Q: The target is a winged helix-turn-helix protein from Alphaproteobacteria.

Target sequence: MAVPVPLRPDYDSASLRFLARRSKDADQTRRLLALAVIYDGSSRSEAAKLGGVGLQVVRDWVLAFNTLGPDGLIGKHAA

Starting nanobody, numbered sequentially along the chain: QVQLVESGGGLVQAGGSLRLSCVVSGSISSSDAIGWYRQAPGKQRELVAAIASDGRTFYVDSVKGRFTISKDNAKKTVYLQMNSLKPEDTADYFCNLRNLRNVYYSVWGQGTQVTVSS

Predicted complex (target, then binder):
């Protein structure tokens, strides 16, 4: 069984919640809050429930956040 | 006020190694985290490796097993040892300090260029 991808240690729950309050993108806000609960120690399943998505989508958010930080969680809209 | 100065970049052949240094001047908080980022032309700046104040390290998948981040607290220096370099590692490398308690406090260095020739 694959080990869940850990979140980068140079952010924490408080910083994600603060960024979520100031985000102008509803997708980014939701995704930041979902990842914040993982930093708080909640399961990936609880984060998925809060984000309204499946576990694979939470994994995708973790990977994007680890690479690009908060900007990786901005919703992709048609260009 | 904090300043970061990167050094150690250069031209190296594929398979070679480089060691980047990031020297931090000024006060460092126990809430500060330091990371190495890179930006290739036309791409977004992306995390490469990070080291938290408590010493936990993190690496993106593309560099795991090849790069090692470390710090020397006495010298206020963070290192990135880059082994088995590939042409796709070519980028400007930047050191960043960010405060976990104040998400708007972030300091970048000027960057150091790494070019990996095949």
């Amino acid at each position: 069984m694959a080990v869940p991808v850990p979140l980068r240690p140079d952010y924490d729950s408080a910083s994600l919640r603060f960024l979520a309050r100031r985000s102008k993108d509803a997708d980014q806000t939701r995704r930041l809050l979902a990842l914040a609960v993982i930093y708080d120690g909640s399961s990936r399943s609880e984060a998925a429930k809060l984000g309204g998505v499946g576990l694979q989508v939470v994994r995708d958010w973790v990977l994007a956040f680890n690479t690009l930080g908060p900007d990786g969680l901005i919703g992709k809209h048609a260009a | 006020q904090v300043q970061l100065v990167e050094s150690g970049g250069g031209l190296v052949q594929a398979g070679g190694s480089l060691r980047l240094s990031c020297v931090v001047s000024g006060s460092i908080s126990s809430s500060d985290a330091i990371g190495w980022y890179r930006q290739a032309p036309g791409k977004q700046r992306e995390l490469v490796a990070a080291i938290a104040s408590d010493g936990r390290t993190f690496y993106v998948d593309s560099v795991k097993g090849r790069f090692t981040i470390s710090k020397d607290n006495a010298k206020k220096t963070v290192y990135l040892q880059m082994n088995s370099l590939k042409p796709e590692d070519t980028a400007d490398y930047f050191c960043n300090l960010r405060n976990l308690r104040n998400v708007y406090y972030s300091v970048w260095g000027q960057g150091t260029q790494v070019t990996v020739s095949s």

A: Every structure and outcome here is a computed prediction, unconfirmed by experiment.

Q: Round one is L100S, in the binder's CDR3, where Leu100 rests against the target's Tyr11. What happens?

A: It scores about level with the starting design, so leucine stays. Serine still touches Tyr11, and its backbone hydrogen-bonds to target Ser15. Contacts elsewhere are both gained and lost, and may cancel out.

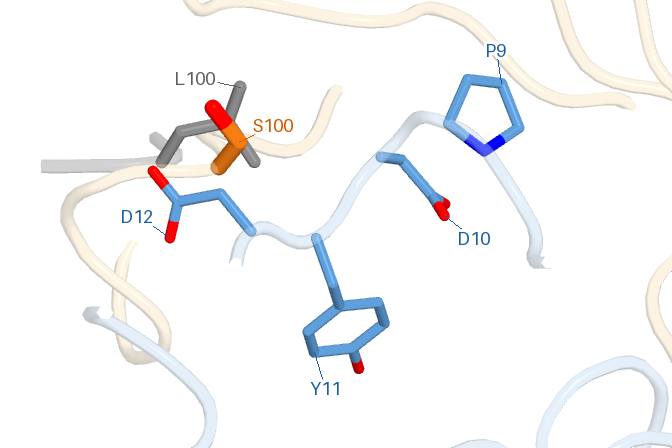
L100S beside target Pro9, Asp10, Tyr11 and Asp12, with the old side chain gray, the new one orange and target residues blue. These views use one predicted model apiece and draw its polar contacts as dashes; the text follows the consensus of the predictions, so the two can differ.

Q: Arg98, also in CDR3, forms a salt bridge with target Asp10, hydrogen-bonds to its backbone and touches Tyr11, while lying near the like charge of target Arg8. What does R98W do?

A: The modelled interface deteriorates, and the binder cannot be placed with confidence. Losing the bonds to Asp10 probably costs more than removing the repulsion saves.

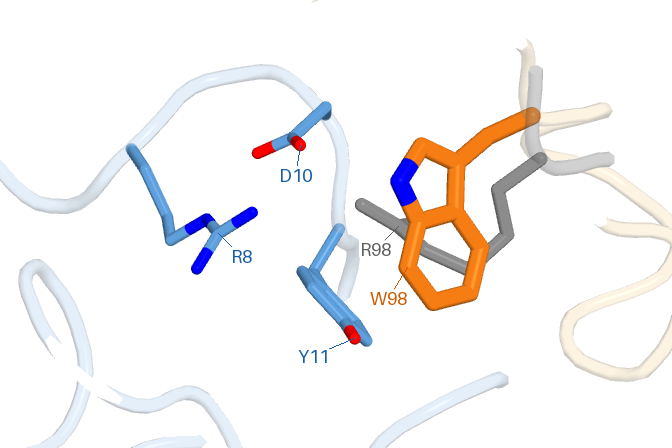
R98W with target Arg8, Asp10 and Tyr11.

Q: CDR3's Val103 lies against Ser15, Phe18 and Leu19 on a target helix. How does V103T fare?

A: There is little change, and valine is kept. Threonine, similar in shape but more polar, holds Ser15 and Phe18 and lets go of Leu19, a loss this design seems to tolerate.

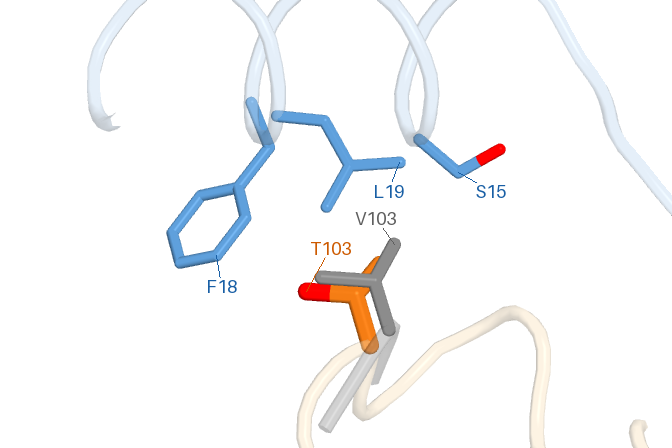
V103T with target Ser15, Phe18 and Leu19.

Q: Back at binder Leu100, which touches target Tyr11, what about L100V?

A: It scores above the starting design and is carried forward. Valine touches target Asp10 and Asp12 as well as Tyr11, though binder Ala50 loses Asp10. A shorter side chain, branched close to the backbone, may fit this target loop more snugly.

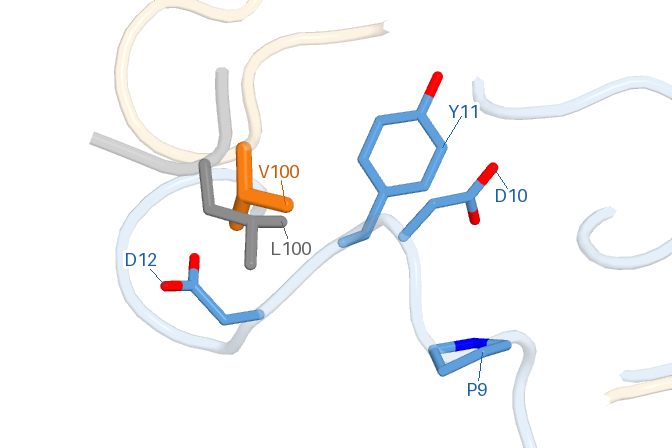
L100V with target Pro9, Asp10, Tyr11 and Asp12.

Q: With Val100 now against target Asp10, Tyr11 and Asp12, what comes of V100P?

A: That scores below the best design so far, so valine stays. Proline keeps Asp10 and Asp12 but loses Tyr11, which leucine, serine and valine all reach. Its ring may also restrict the CDR3 backbone unfavorably.

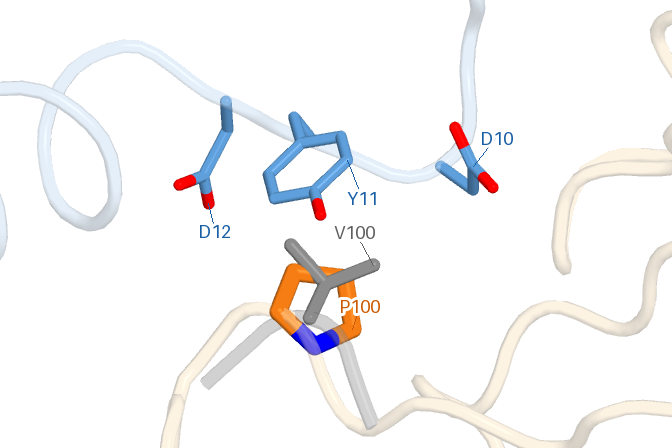
V100P with target Asp10, Tyr11 and Asp12.

Q: Tyr104 in CDR3 starts out against target Phe18 and Arg22, with a hydrogen bond to the arginine. What does Y104D bring?

A: The modelled interface improves, and the substitution joins Val100 in the best design so far. Aspartate gives up Phe18 and forms a salt bridge with Arg22. Pairing that positive charge appears to be worth more than the aromatic contact.

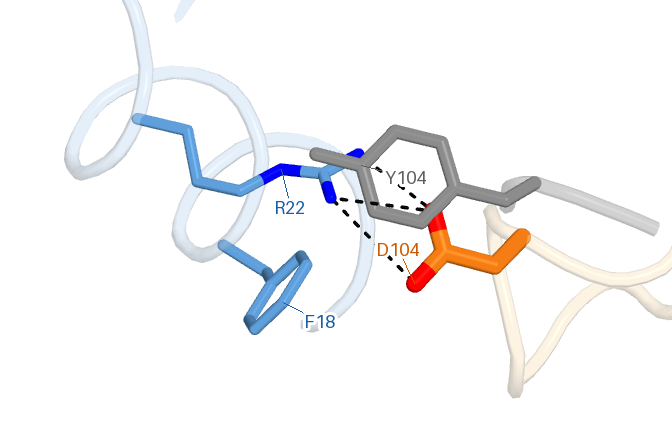
Y104D with target Phe18 and Arg22.

Q: In this design, binder Arg98 hydrogen-bonds to the backbone of target Asp10 and leans on Asp10 and Tyr11. How does R98M compare?

A: It scores far below, with no reliable pose, and is dropped. Methionine is long and flexible, but its side chain cannot donate that hydrogen bond, which suggests that length alone is not enough.

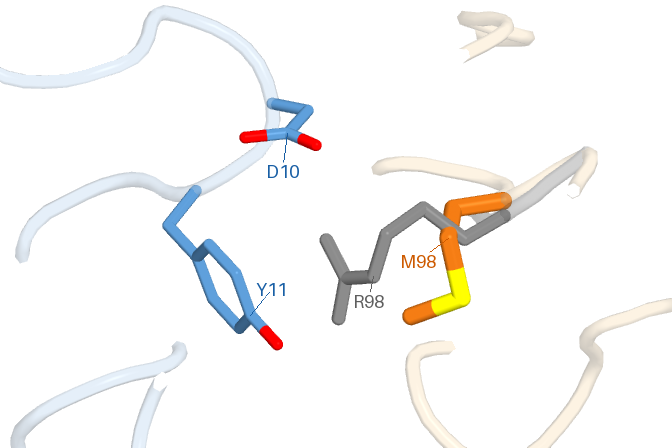
R98M laid onto the earlier design's pose, with target Asp10 and Tyr11.

Q: Over in CDR2, Arg56 only grazes target Pro9. What follows from R56Y?

A: The modelled interface deteriorates sharply and the binder's placement becomes uncertain, so arginine stays. Its faint contact with Pro9 does not explain so large an effect.

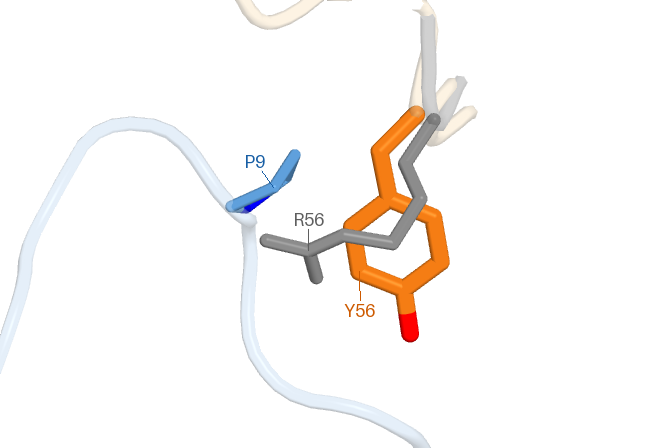
R56Y laid onto the earlier design's pose, with target Pro9.

Q: Nearby in CDR2, Phe58 sits against target Pro6, Arg8, Pro9 and Asn66. What about F58S?

A: It scores below the best design so far and is not kept. Serine merely brushes Arg8 and Pro9. Binder Ala50 and Arg56 settle against Pro9, but serine is probably too small and polar to cover the patch the ring leaves bare.

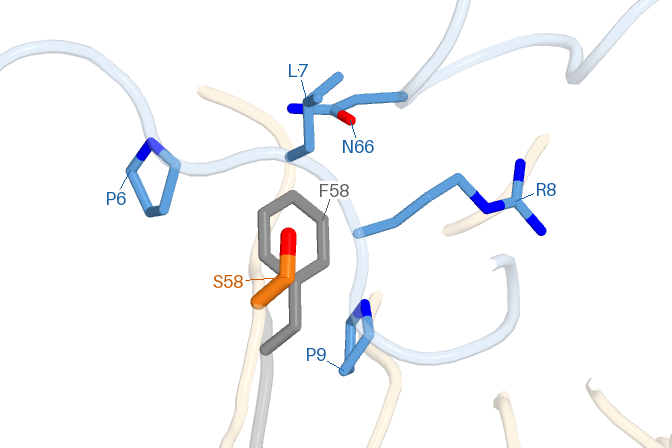
F58S with target Pro6, Leu7, Arg8, Pro9 and Asn66.

Q: The next round repeats V103T, now alongside Val100 and Asp104. Val103 still touches target Ser15, Phe18 and Leu19. What is the result?

A: This time it scores far below the best design so far, and valine remains. Threonine again loses Leu19, and binder Arg98 also stops packing against target Asp10. Perhaps, without binder Tyr104 on Phe18, the hold on this helix depends more on position 103. Position 100 has changed too, however, so the cause is not isolated.

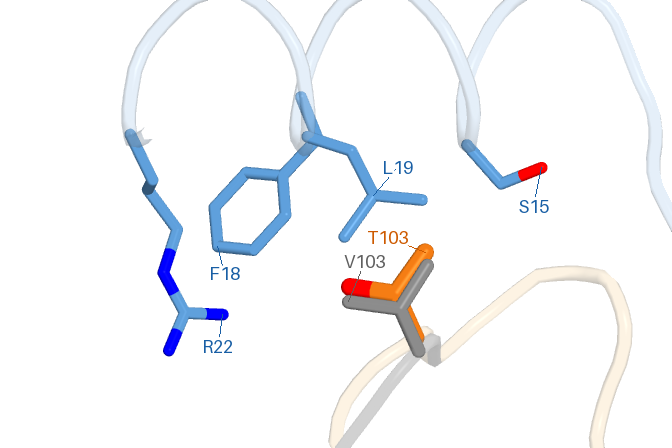
V103T with target Ser15, Phe18, Leu19 and Arg22.

Q: And V103P, replacing the same valine on target Ser15, Phe18 and Leu19?

A: The modelled interface holds about steady, and the best design so far is unchanged. Proline preserves those contacts, and the backbone of binder Val100 gains a hydrogen bond to Ser15. A compact nonpolar side chain that reaches Leu19 seems sufficient.

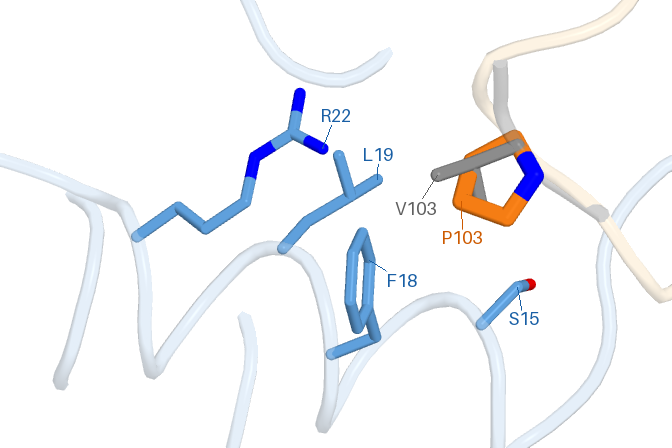
V103P with target Ser15, Phe18, Leu19 and Arg22.

Q: Arg101 in CDR3 makes a salt bridge with target Asp12. What does R101F do?

A: The variant scores below the best design so far, so arginine is retained. Phenylalanine still touches Asp12 but offers no opposite charge, which is the likely cost.

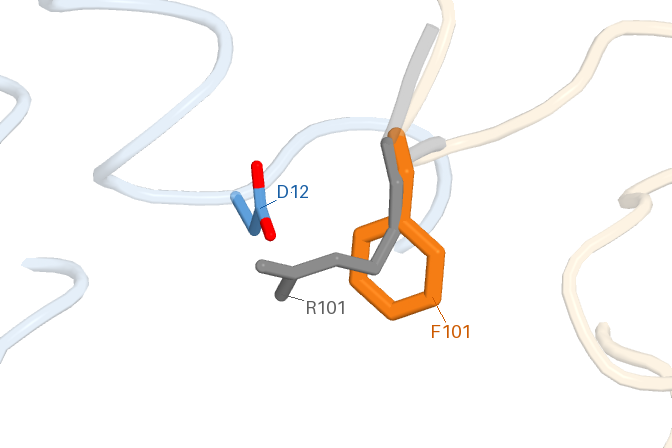
R101F with target Asp12.

Q: Binder Arg98 still touches target Asp10 and Tyr11 and bonds to the Asp10 backbone. How does R98N fare?

A: It scores far below, yields no trustworthy pose and is set aside. Asparagine can donate a hydrogen bond, but presumably lacks the reach or charge needed here.

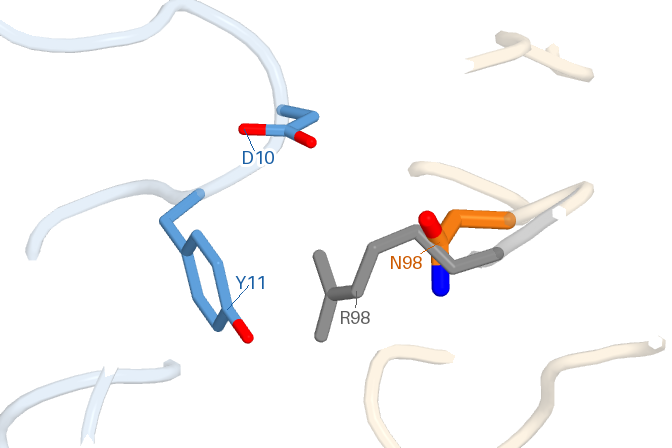
R98N laid onto the earlier design's pose, with target Asp10 and Tyr11.

Q: What about R98I, at that same contact with target Asp10 and Tyr11?

A: The modelled interface deteriorates greatly, and Arg98 stays. The binder adopts a different pose, with isoleucine against target Leu63, Ala64 and Thr67. This suggests that arginine helps set the orientation of the whole nanobody.

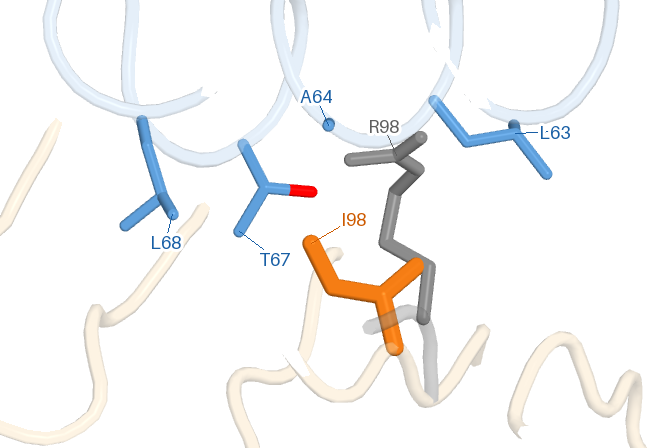
R98I with the old binder laid onto the new pose, beside target Leu63, Ala64, Thr67 and Leu68.

Q: Binder Phe58 covers target Pro6, Arg8, Pro9 and Asn66. What happens with F58L?

A: It scores above the best design so far and is adopted. Leucine keeps the same partners. In addition, framework Leu47 now packs against target Asn66 and Thr67, and binder Ala50 against Pro9. Unlike serine, leucine seems large enough to cover the patch, while being smaller than phenylalanine may let its neighbors move closer.

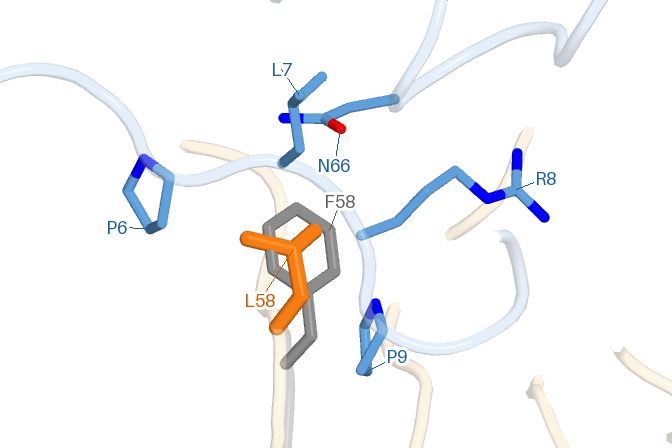
F58L with target Pro6, Leu7, Arg8, Pro9 and Asn66.

Q: With Leu58 in place, binder Arg98 retains its hydrogen bond and its contacts with target Asp10 and Tyr11. What does R98N do here?

A: It scores far below the best design so far and is discarded. Asparagine does bond to the Asp10 backbone, but the pose shifts and the packing against Asp10 and Tyr11 is gone. The hydrogen bond alone apparently cannot stand in for arginine.

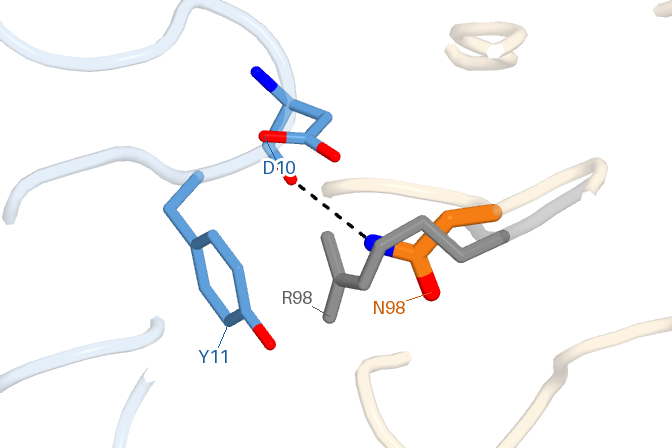
R98N with target Asp10 and Tyr11.

Q: Which design comes out best overall?

A: The one carrying F58L, L100V and Y104D. It scores far above the starting design, and its interface is predicted with confidence.

Its sequence is: QVQLVESGGGLVQAGGSLRLSCVVSGSISSSDAIGWYRQAPGKQRELVAAIASDGRTLYVDSVKGRFTISKDNAKKTVYLQMNSLKPEDTADYFCNLRNVRNVDYSVWGQGTQVTVSS

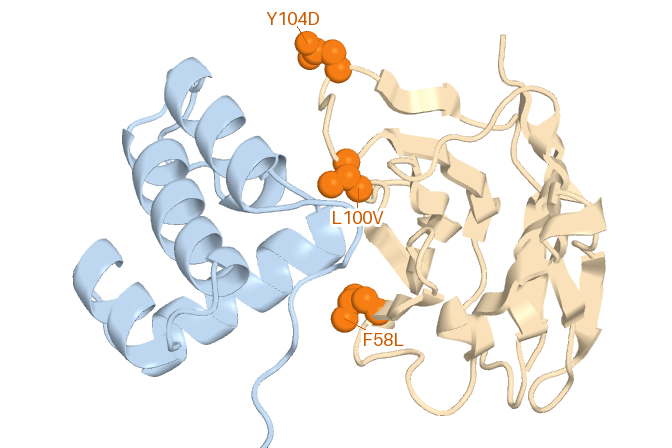
The whole final complex, with the target pale blue, the binder pale orange and the side chains from F58L, L100V and Y104D as orange spheres.

Q: What does this target want from a binder?

A: The predictions favor a close fit along the target loop from Pro6 to Asp12. Binder Arg98 appears to be the anchor, bonding to the Asp10 backbone and lying against Asp10 and Tyr11. Modestly sized nonpolar side chains suit the sites on either side, with valine at binder position 100 and leucine at 58.

On the neighboring target helix, they favor a compact nonpolar residue at binder position 103, valine or proline, against Phe18 and Leu19, and a negative charge at 104 facing Arg22. The framework also takes part, with Tyr37 hydrogen-bonding to target Arg8 and Leu47 pairing backbones with target Thr67, though no round tests either.

The predictions disfavor replacing binder Arg98, putting aromatic residues in place of Arg56 or Arg101, shrinking position 58 to serine and placing proline at 100. Threonine at 103 is also best avoided: it is neutral in the starting design but very costly later, so a tolerated substitution needs checking again once its neighbors change.